How does a binder grip a surface that is oily and charged at once? On this HD domain protein from Oscillospiraceae, a largely helical site sets hydrophobic side chains among acidic and basic ones. Covering the former can be rewarding, but burying the latter means taking away their water and offering something in return.

Target sequence: MDELTKAYFFAQKAHLGQVDKGGNDYFLHPLAVSGKVKEIPLKVIALLHDVIEDTIFTADDLKSVGFSERTILAVMALSRKGDESYDDYLLRLSTNQDAVIVKIADLEHNADLSRISAPTQKDFARTQKYRAKLCFLKKIQKSV

The starting binder is a nanobody: EVQLVESGGGLVQAGGSLRLSCVASGITVRDALLAWYRQPPGNERDWVATISRRNILYADSVKGRFTVSRDNAKNTLYLQMNSLEPEDTATYYCWDINDDIWGQGTLVTVSS

Co-folded model of the target and the binder:
């Protein structure tokens, strides 16, 4: 089983029973983020990017399944630590180029107001914050 | 209202050093996500460095030569620039990323 197919089914199983704020199957989020990147290794990372953060599975579990070190390091970089502010997290993940590309796709997906049928002022404010962080990541991506 | 004021720019010979300051009001520099950018003449703004509460990240072009620091009592962000090269000639800006507020910039000219 190739790594992309393995990541698809692993992430689907890991997120089973989770829902987003709209009540939709949470797996649809990593699937959508995977669709926003082109390279197969990046699609693998995108599918797995919330597994460590949002499920019981660990980096060791990903290693046991046979994911590459590249994949595991990027997923770890994308996983926010419990005592870590979002700004500290964002700056830390910026040391991993694969993580930057996937986080840009993640933020683009989250900043898409067209996904919200009746956006509130809170939704607009949240989207503005995502866009500021997106702007920063795109600028450092160009510089490195 | 957030305001950022850069200072410390000037003319310096290649190999020299210069320290830039960014004085902030309306935010607490200790906790803010702040960046230094520079705009060489006739070019786009380039990222130099970013600092968060616990982390600092540098562009490869300035690693080992430039150091970002803070003085929390003065609510001021610093950029110490060593081993300056003519290619470092630019207007330097500080940026409050979360509020999307830029300073007015300070010009650094490095002569050969």
């Amino acid at each position: 089983m190739d790594e992309l197919t393995k990541a698809y089914f692993f992430a689907q199983k890991a997120h089973l029973g989770q829902v987003d704020k709209g009540g939709n199957d949470y797996f649809l989020h990593p699937l959508a983020v995977s669709g926003k990147v082109k390279e197969i290794p990046l699609k693998v990372i995108a599918l797995l990017h919330d597994v460590i953060e949002d499920t019981i599975f660990t980096a060791d579990d990903l290693k046991s399944v046979g994911f590459s070190e590249r994949t595991i390091l990027a997923v770890m970089a994308l996983s926010r630590k419990g005592d870590e502010s979002y700004d500290d997290y964002l700056l830390r993940l910026s040391t991993n180029q694969d993580a930057v590309i996937v986080k840009i796709a993640d933020l683009e997906h989250n900043a898409d107001l067209s996904r919200i049928s009746a956006p509130t002022q809170k939704d607009f404010a949240r989207t503005q914050k995502y866009r500021a962080k997106l702007c920063f990541l795109k600028k450092i991506q160009k510089s490195v | 209202e957030v305001q950022l004021v850069e200072s410390g720019g000037g003319l310096v010979q290649a190999g020299g050093s210069l320290r830039l300051s960014c004085v902030a009001s309306g935010i607490t520099v200790r906790d803010a996500l702040l960046a230094w950018y520079r705009q060489p003449p006739g070019n786009e703004r380039d990222w130099v460095a970013t600092i968060s509460r616990r982390n600092i990240l540098y562009a490869d072009s300035v690693k080992g030569r430039f150091t970002v620091s803070r003085d929390n009592a003065k609510n001021t962000l610093y950029l110490q620039m060593n081993s300056l090269e003519p290619e470092d000639t630019a207007t330097y800006y500080c940026w409050d990323i979360n509020d999307d507020i830029w300073g007015q910039g300070t010009l650094v000219t490095v002569s050969s």

Residues are numbered sequentially along each chain, not by an antibody scheme. All structures and binding effects here are computed, not measured. Each mutant is compared with the parent, the best design up to that point.

## Mutant 1: N55Y

Problem: What does N55Y do in the binder's CDR2 loop?

Solution: It is predicted to stabilize the complex. Asparagine hydrogen-bonds to the backbone of target D88 and touches L91. Tyrosine instead hydrogen-bonds to target E84 and lies against D88, L91 and R92, while binder S52 loses touch with target D87. A broad ring with a polar tip seems to suit this mixed surface. N55Y is carried forward.

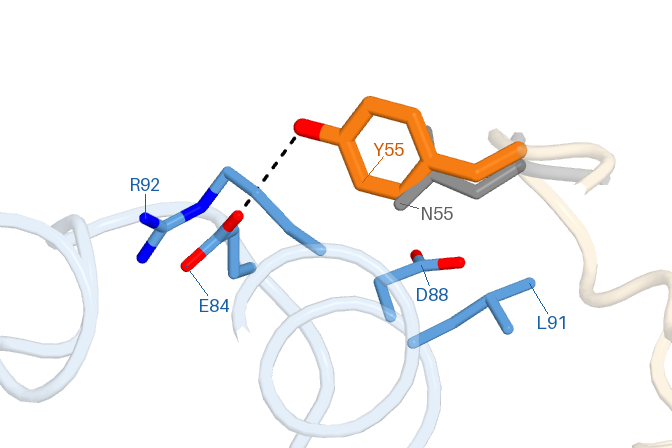
N55Y, with the old side chain in gray, the new one in orange and target E84, D88, L91 and R92 in blue. Throughout, dashed lines are the polar contacts of just the one model drawn; the text follows the consensus of the predictions, so the two can differ.

## Mutant 2: R54K/Y55R

Problem: How does CDR2 take to R54K/Y55R?

Solution: The pair is predicted to destabilize the complex severely. In the parent, binder R54 forms a salt bridge with target D83, and Y55 bonds to target E84. The mutant cannot be placed reliably, so neither replacement can be singled out.

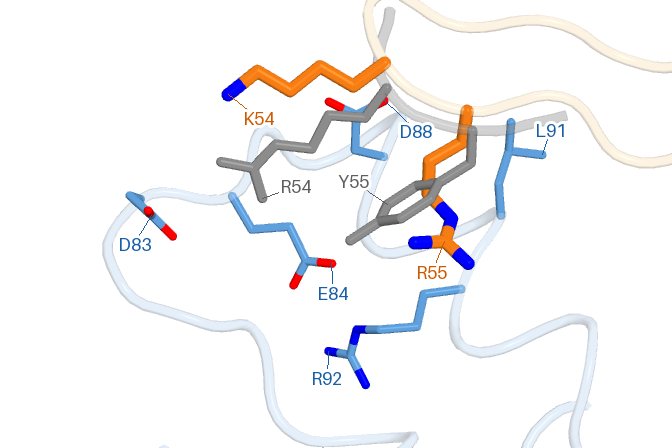
R54K/Y55R near target D83, E84, D88, L91 and R92.

## Mutant 3: R53E

Problem: Does reversing a CDR2 charge with R53E matter?

Solution: Predicted stability hardly changes. Binder position 53 hydrogen-bonds to target D88 through its backbone, which glutamate does too, despite bringing a like charge nearby. Binder R54 gains a hydrogen bond to the backbone of target D83. The parent stays.

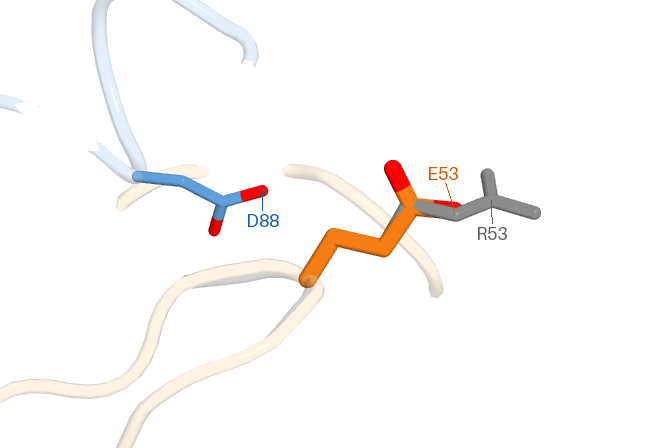
R53E beside target D88.

## Mutant 4: R53E/R54M

Problem: What happens with R53E/R54M, which replaces neighboring CDR2 arginines?

Solution: Together they are predicted to stabilize the complex. Methionine gives up the salt bridge to target D83 but rests along D83, E84 and D88, and binder Y55 now leans on target E84 too. Both replaced positions keep their backbone bonds to target D88. Since R53E alone is neutral, R54M probably drives the gain, perhaps because a close fit is worth more than an exposed ion pair. Both join the parent.

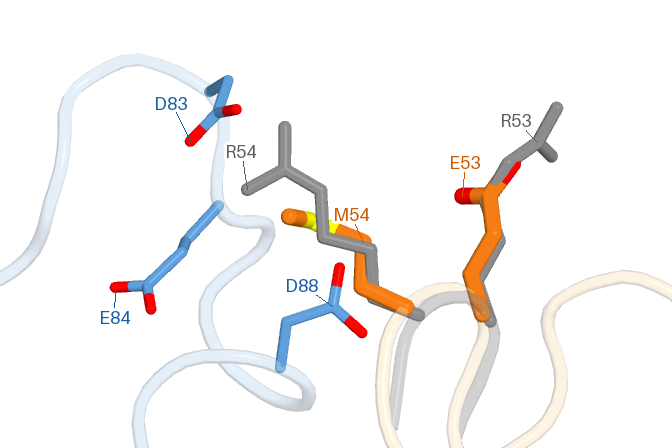
R53E/R54M with target D83, E84 and D88.

## Mutant 5: N98E

Problem: What is the effect of N98E in CDR3?

Solution: The complex is predicted to be strongly destabilized, with no dependable binding mode. Binder N98 hydrogen-bonds to target D87 and K133. An amide can both donate and accept, whereas the longer glutamate only accepts and would probably repel that aspartate.

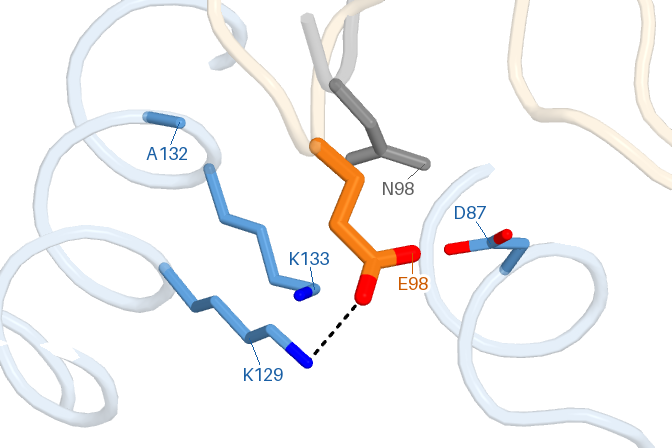
N98E among target D87, K129, A132 and K133.

## Mutant 6: Y55R

Problem: How does Y55R fare on its own?

Solution: It is predicted to destabilize the complex greatly. Arginine trades tyrosine's hydrogen bond to target E84 for a salt bridge and still touches D88, L91 and R92, but its charge sits near target K81 and R92. Binder M54 also loses target D83 and E84, while S52 regains target D87. Repulsion and the lost packing probably outweigh the new ion pair.

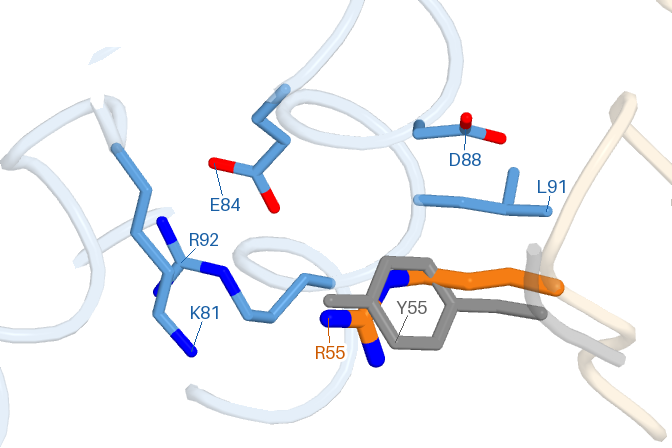
Y55R with target K81, E84, D88, L91 and R92.

## Mutant 7: Y55R/D99N

Problem: What about Y55R/D99N, which also removes a CDR3 charge?

Solution: Again, the prediction is a much less stable complex. Binder R55 stays near the positive target R92, now without reaching E84. Binder M54 again leaves target D83 and E84, while S52 picks up target D87 and L91. Position 99 has no lasting target contact as either residue, and Y55R alone suffices for a large loss.

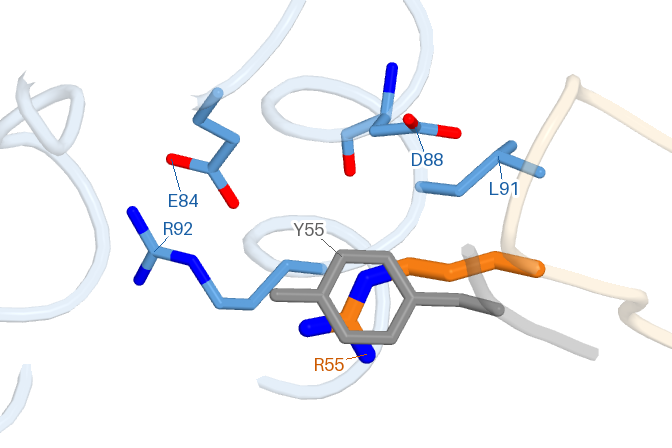
The Y55R replacement with target E84, D88, L91 and R92.

## Mutant 8: L33E

Problem: How does CDR1 respond to L33E?

Solution: A large destabilization is predicted, and the binder finds no trustworthy position. Its leucine rests against target D87, so glutamate would likely press one carboxylate against another with little water to screen them.

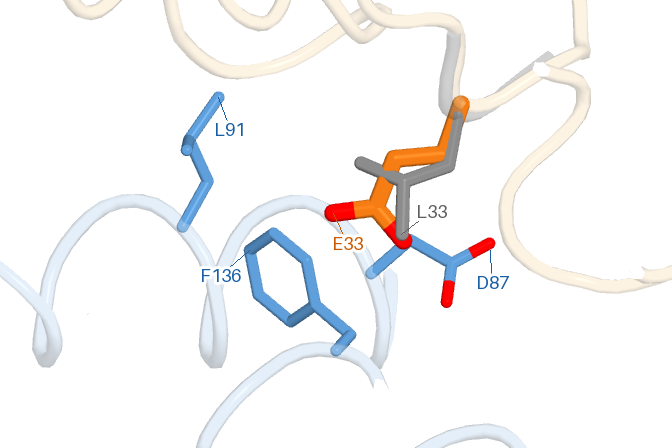
L33E laid onto the parent's pose, with target D87, L91 and F136.

## Mutant 9: L57I

Problem: Does moving a side-chain branch with L57I affect CDR2?

Solution: The modelled complex is about as stable as before. Both isomers touch target L91 and T95, suggesting that this patch accepts either shape. The parent keeps leucine.

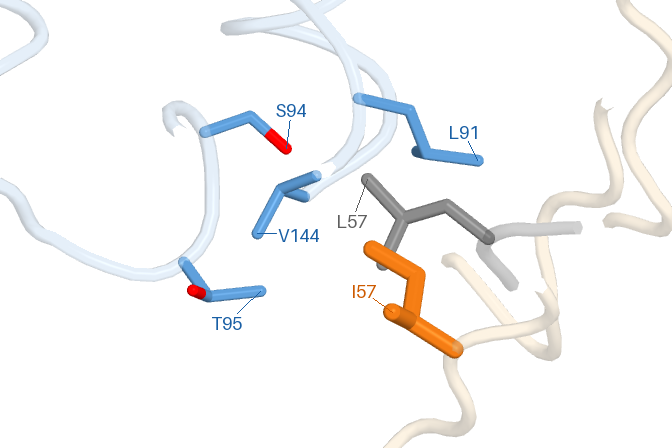
L57I near target L91, S94, T95 and V144.

## Mutant 10: E53V/M54R

Problem: What does E53V/M54R do to CDR2?

Solution: This combination is predicted to destabilize the complex. Valine removes the like charge near target D88, and both positions retain their backbone bonds to it. Arginine touches target E84 and D88 but swaps methionine's packing against D83 for a hydrogen bond to that residue's backbone. It forms no salt bridge, so its charge may be poorly compensated, though this pair alone cannot assign the loss.

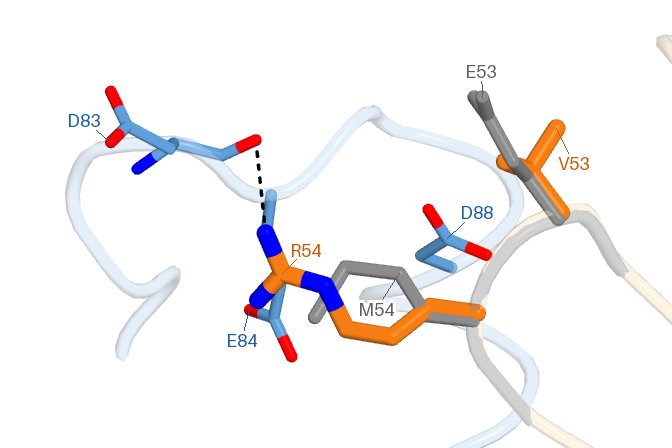
E53V/M54R with target D83, E84 and D88.

## Mutant 11: T50I

Problem: What comes of T50I at the start of CDR2?

Solution: Predicted stability is essentially unchanged. Isoleucine keeps threonine's contacts with target L91 and F136 and adds I140. Binder W47 reaches target V144, but binder W95 loses target C135, so gains and losses may cancel. Threonine stays.

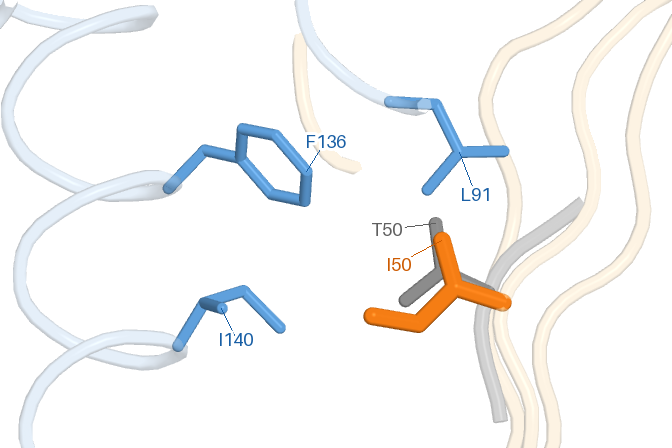
T50I with target L91, F136 and I140.

## Mutant 12: E53V

Problem: What does E53V do by itself?

Solution: It leaves the computed stability much the same and is not kept. The backbone bond to target D88 persists, and removing the nearby like charge brings no clear benefit. This points to M54R as the likely liability in mutant 10.

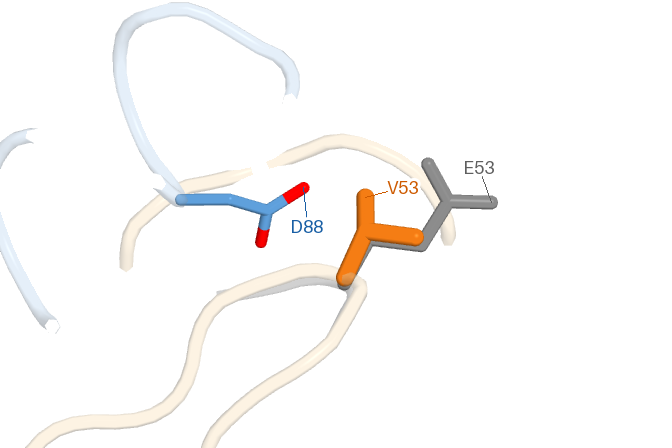
E53V beside target D88.

## Mutant 13: I97P

Problem: How does I97P play out in CDR3?

Solution: Proline is predicted to stabilize the complex. Like isoleucine, it sits against target F136, and binder W95 now meets that ring as well. Proline restricts the backbone and may hold the loop in a shape that fits the phenylalanine. I97P enters the parent.

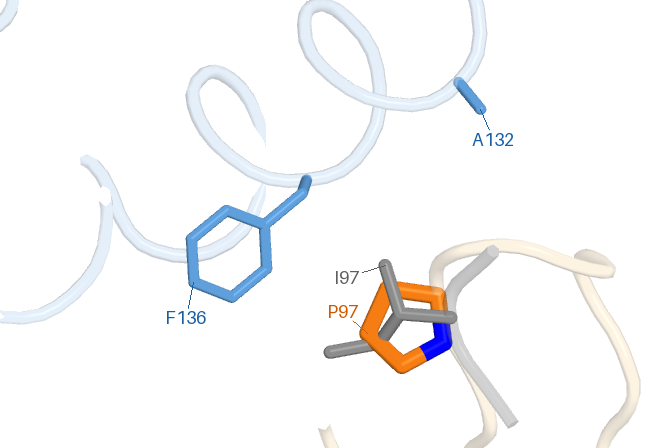
I97P near target A132 and F136.

## Mutant 14: Y55I

Problem: What follows from Y55I, an aliphatic replacement in CDR2?

Solution: It is predicted to destabilize the complex sharply. Isoleucine still touches target D88, L91 and R92 but loses E84 entirely. The binder shifts, and its M54 comes away from target D83 and E84. Tyrosine's reach and hydroxyl apparently help secure this stretch of the loop.

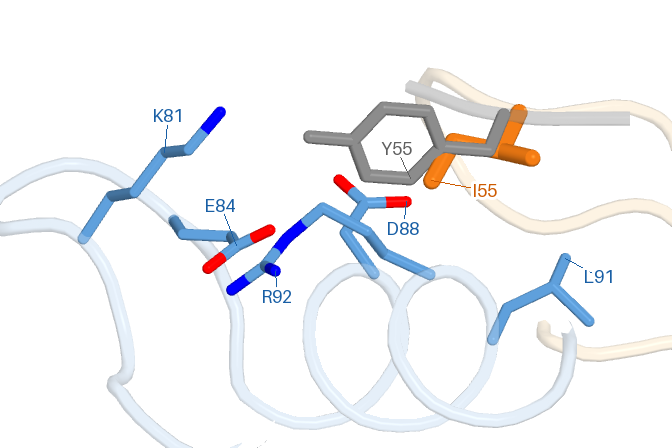
Y55I with target K81, E84, D88, L91 and R92.

## Mutant 15: Y55M/D100I

Problem: What results from Y55M/D100I, spanning CDR2 and CDR3?

Solution: Modelled stability falls steeply, and no convincing bound arrangement emerges. Binder D100 has no persistent target contact in the parent, while methionine lacks the hydroxyl that Y55 offers target E84. That makes Y55M a plausible cause, but D100I could also disturb its own loop.

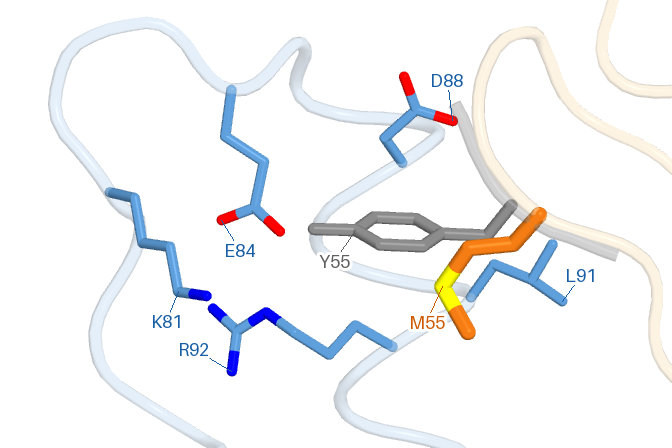
The Y55M replacement with target K81, E84, D88, L91 and R92.

## Mutant 16: S52L

Problem: What does S52L do within CDR2?

Solution: The replacement is predicted to destabilize the complex badly, leaving its geometry uncertain. Binder S52 nestles against target D88 and hydrogen-bonds to it. Leucine cannot make that side-chain bond and is probably too bulky for the space.

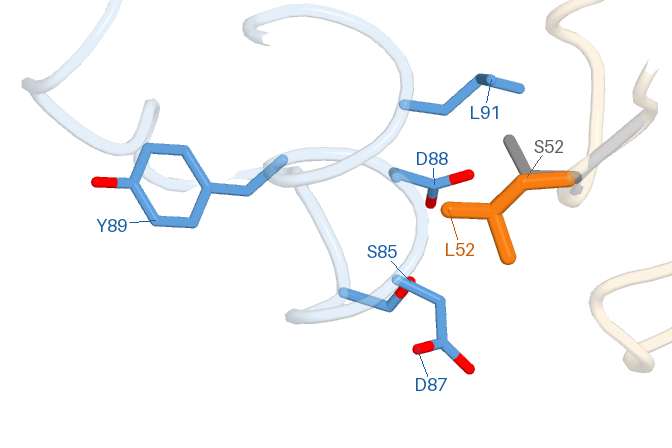
S52L laid onto the parent's pose, with target S85, D87, D88, Y89 and L91.

## What this target wants

The best design carries R53E/R54M/N55Y/I97P. Its interface is modelled with confidence, and its complex is predicted to be far more stable than the starting one.

Final sequence: EVQLVESGGGLVQAGGSLRLSCVASGITVRDALLAWYRQPPGNERDWVATISEMYILYADSVKGRFTVSRDNAKNTLYLQMNSLEPEDTATYYCWDPNDDIWGQGTLVTVSS

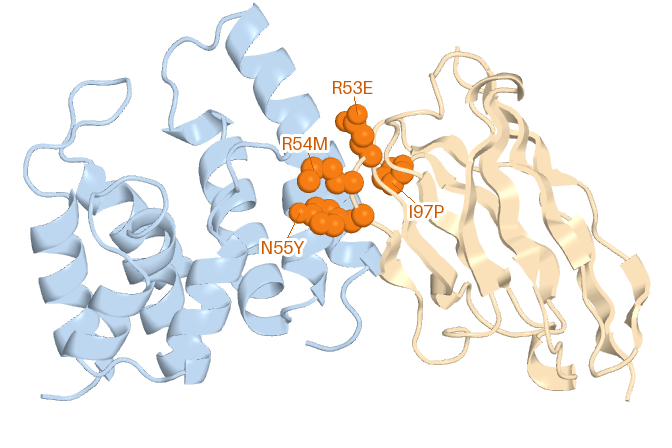
The final complex, with the target in pale blue, the binder in pale orange and the side chains that differ from the start as orange spheres.

Around target D83, E84 and D88, the predictions favor close-fitting neutral side chains over simple charge matching. The binder does best with a small hydrogen-bonding serine at 52, methionine at 54, and tyrosine at 55 to span target E84, L91 and R92. Position 53 works through its backbone and tolerates arginine, glutamate or valine.

Over target L91 and F136, the predictions favor largely nonpolar cover: binder L33, threonine or isoleucine at 50, leucine or isoleucine at 57, and P97 alongside W95. Binder N98 supplies a neutral amide between target D87 and K133.

They argue against acidic residues at binder positions 33 and 98, both next to target D87, against bulk at 52, and against trading Y55 for arginine or a shorter aliphatic side chain.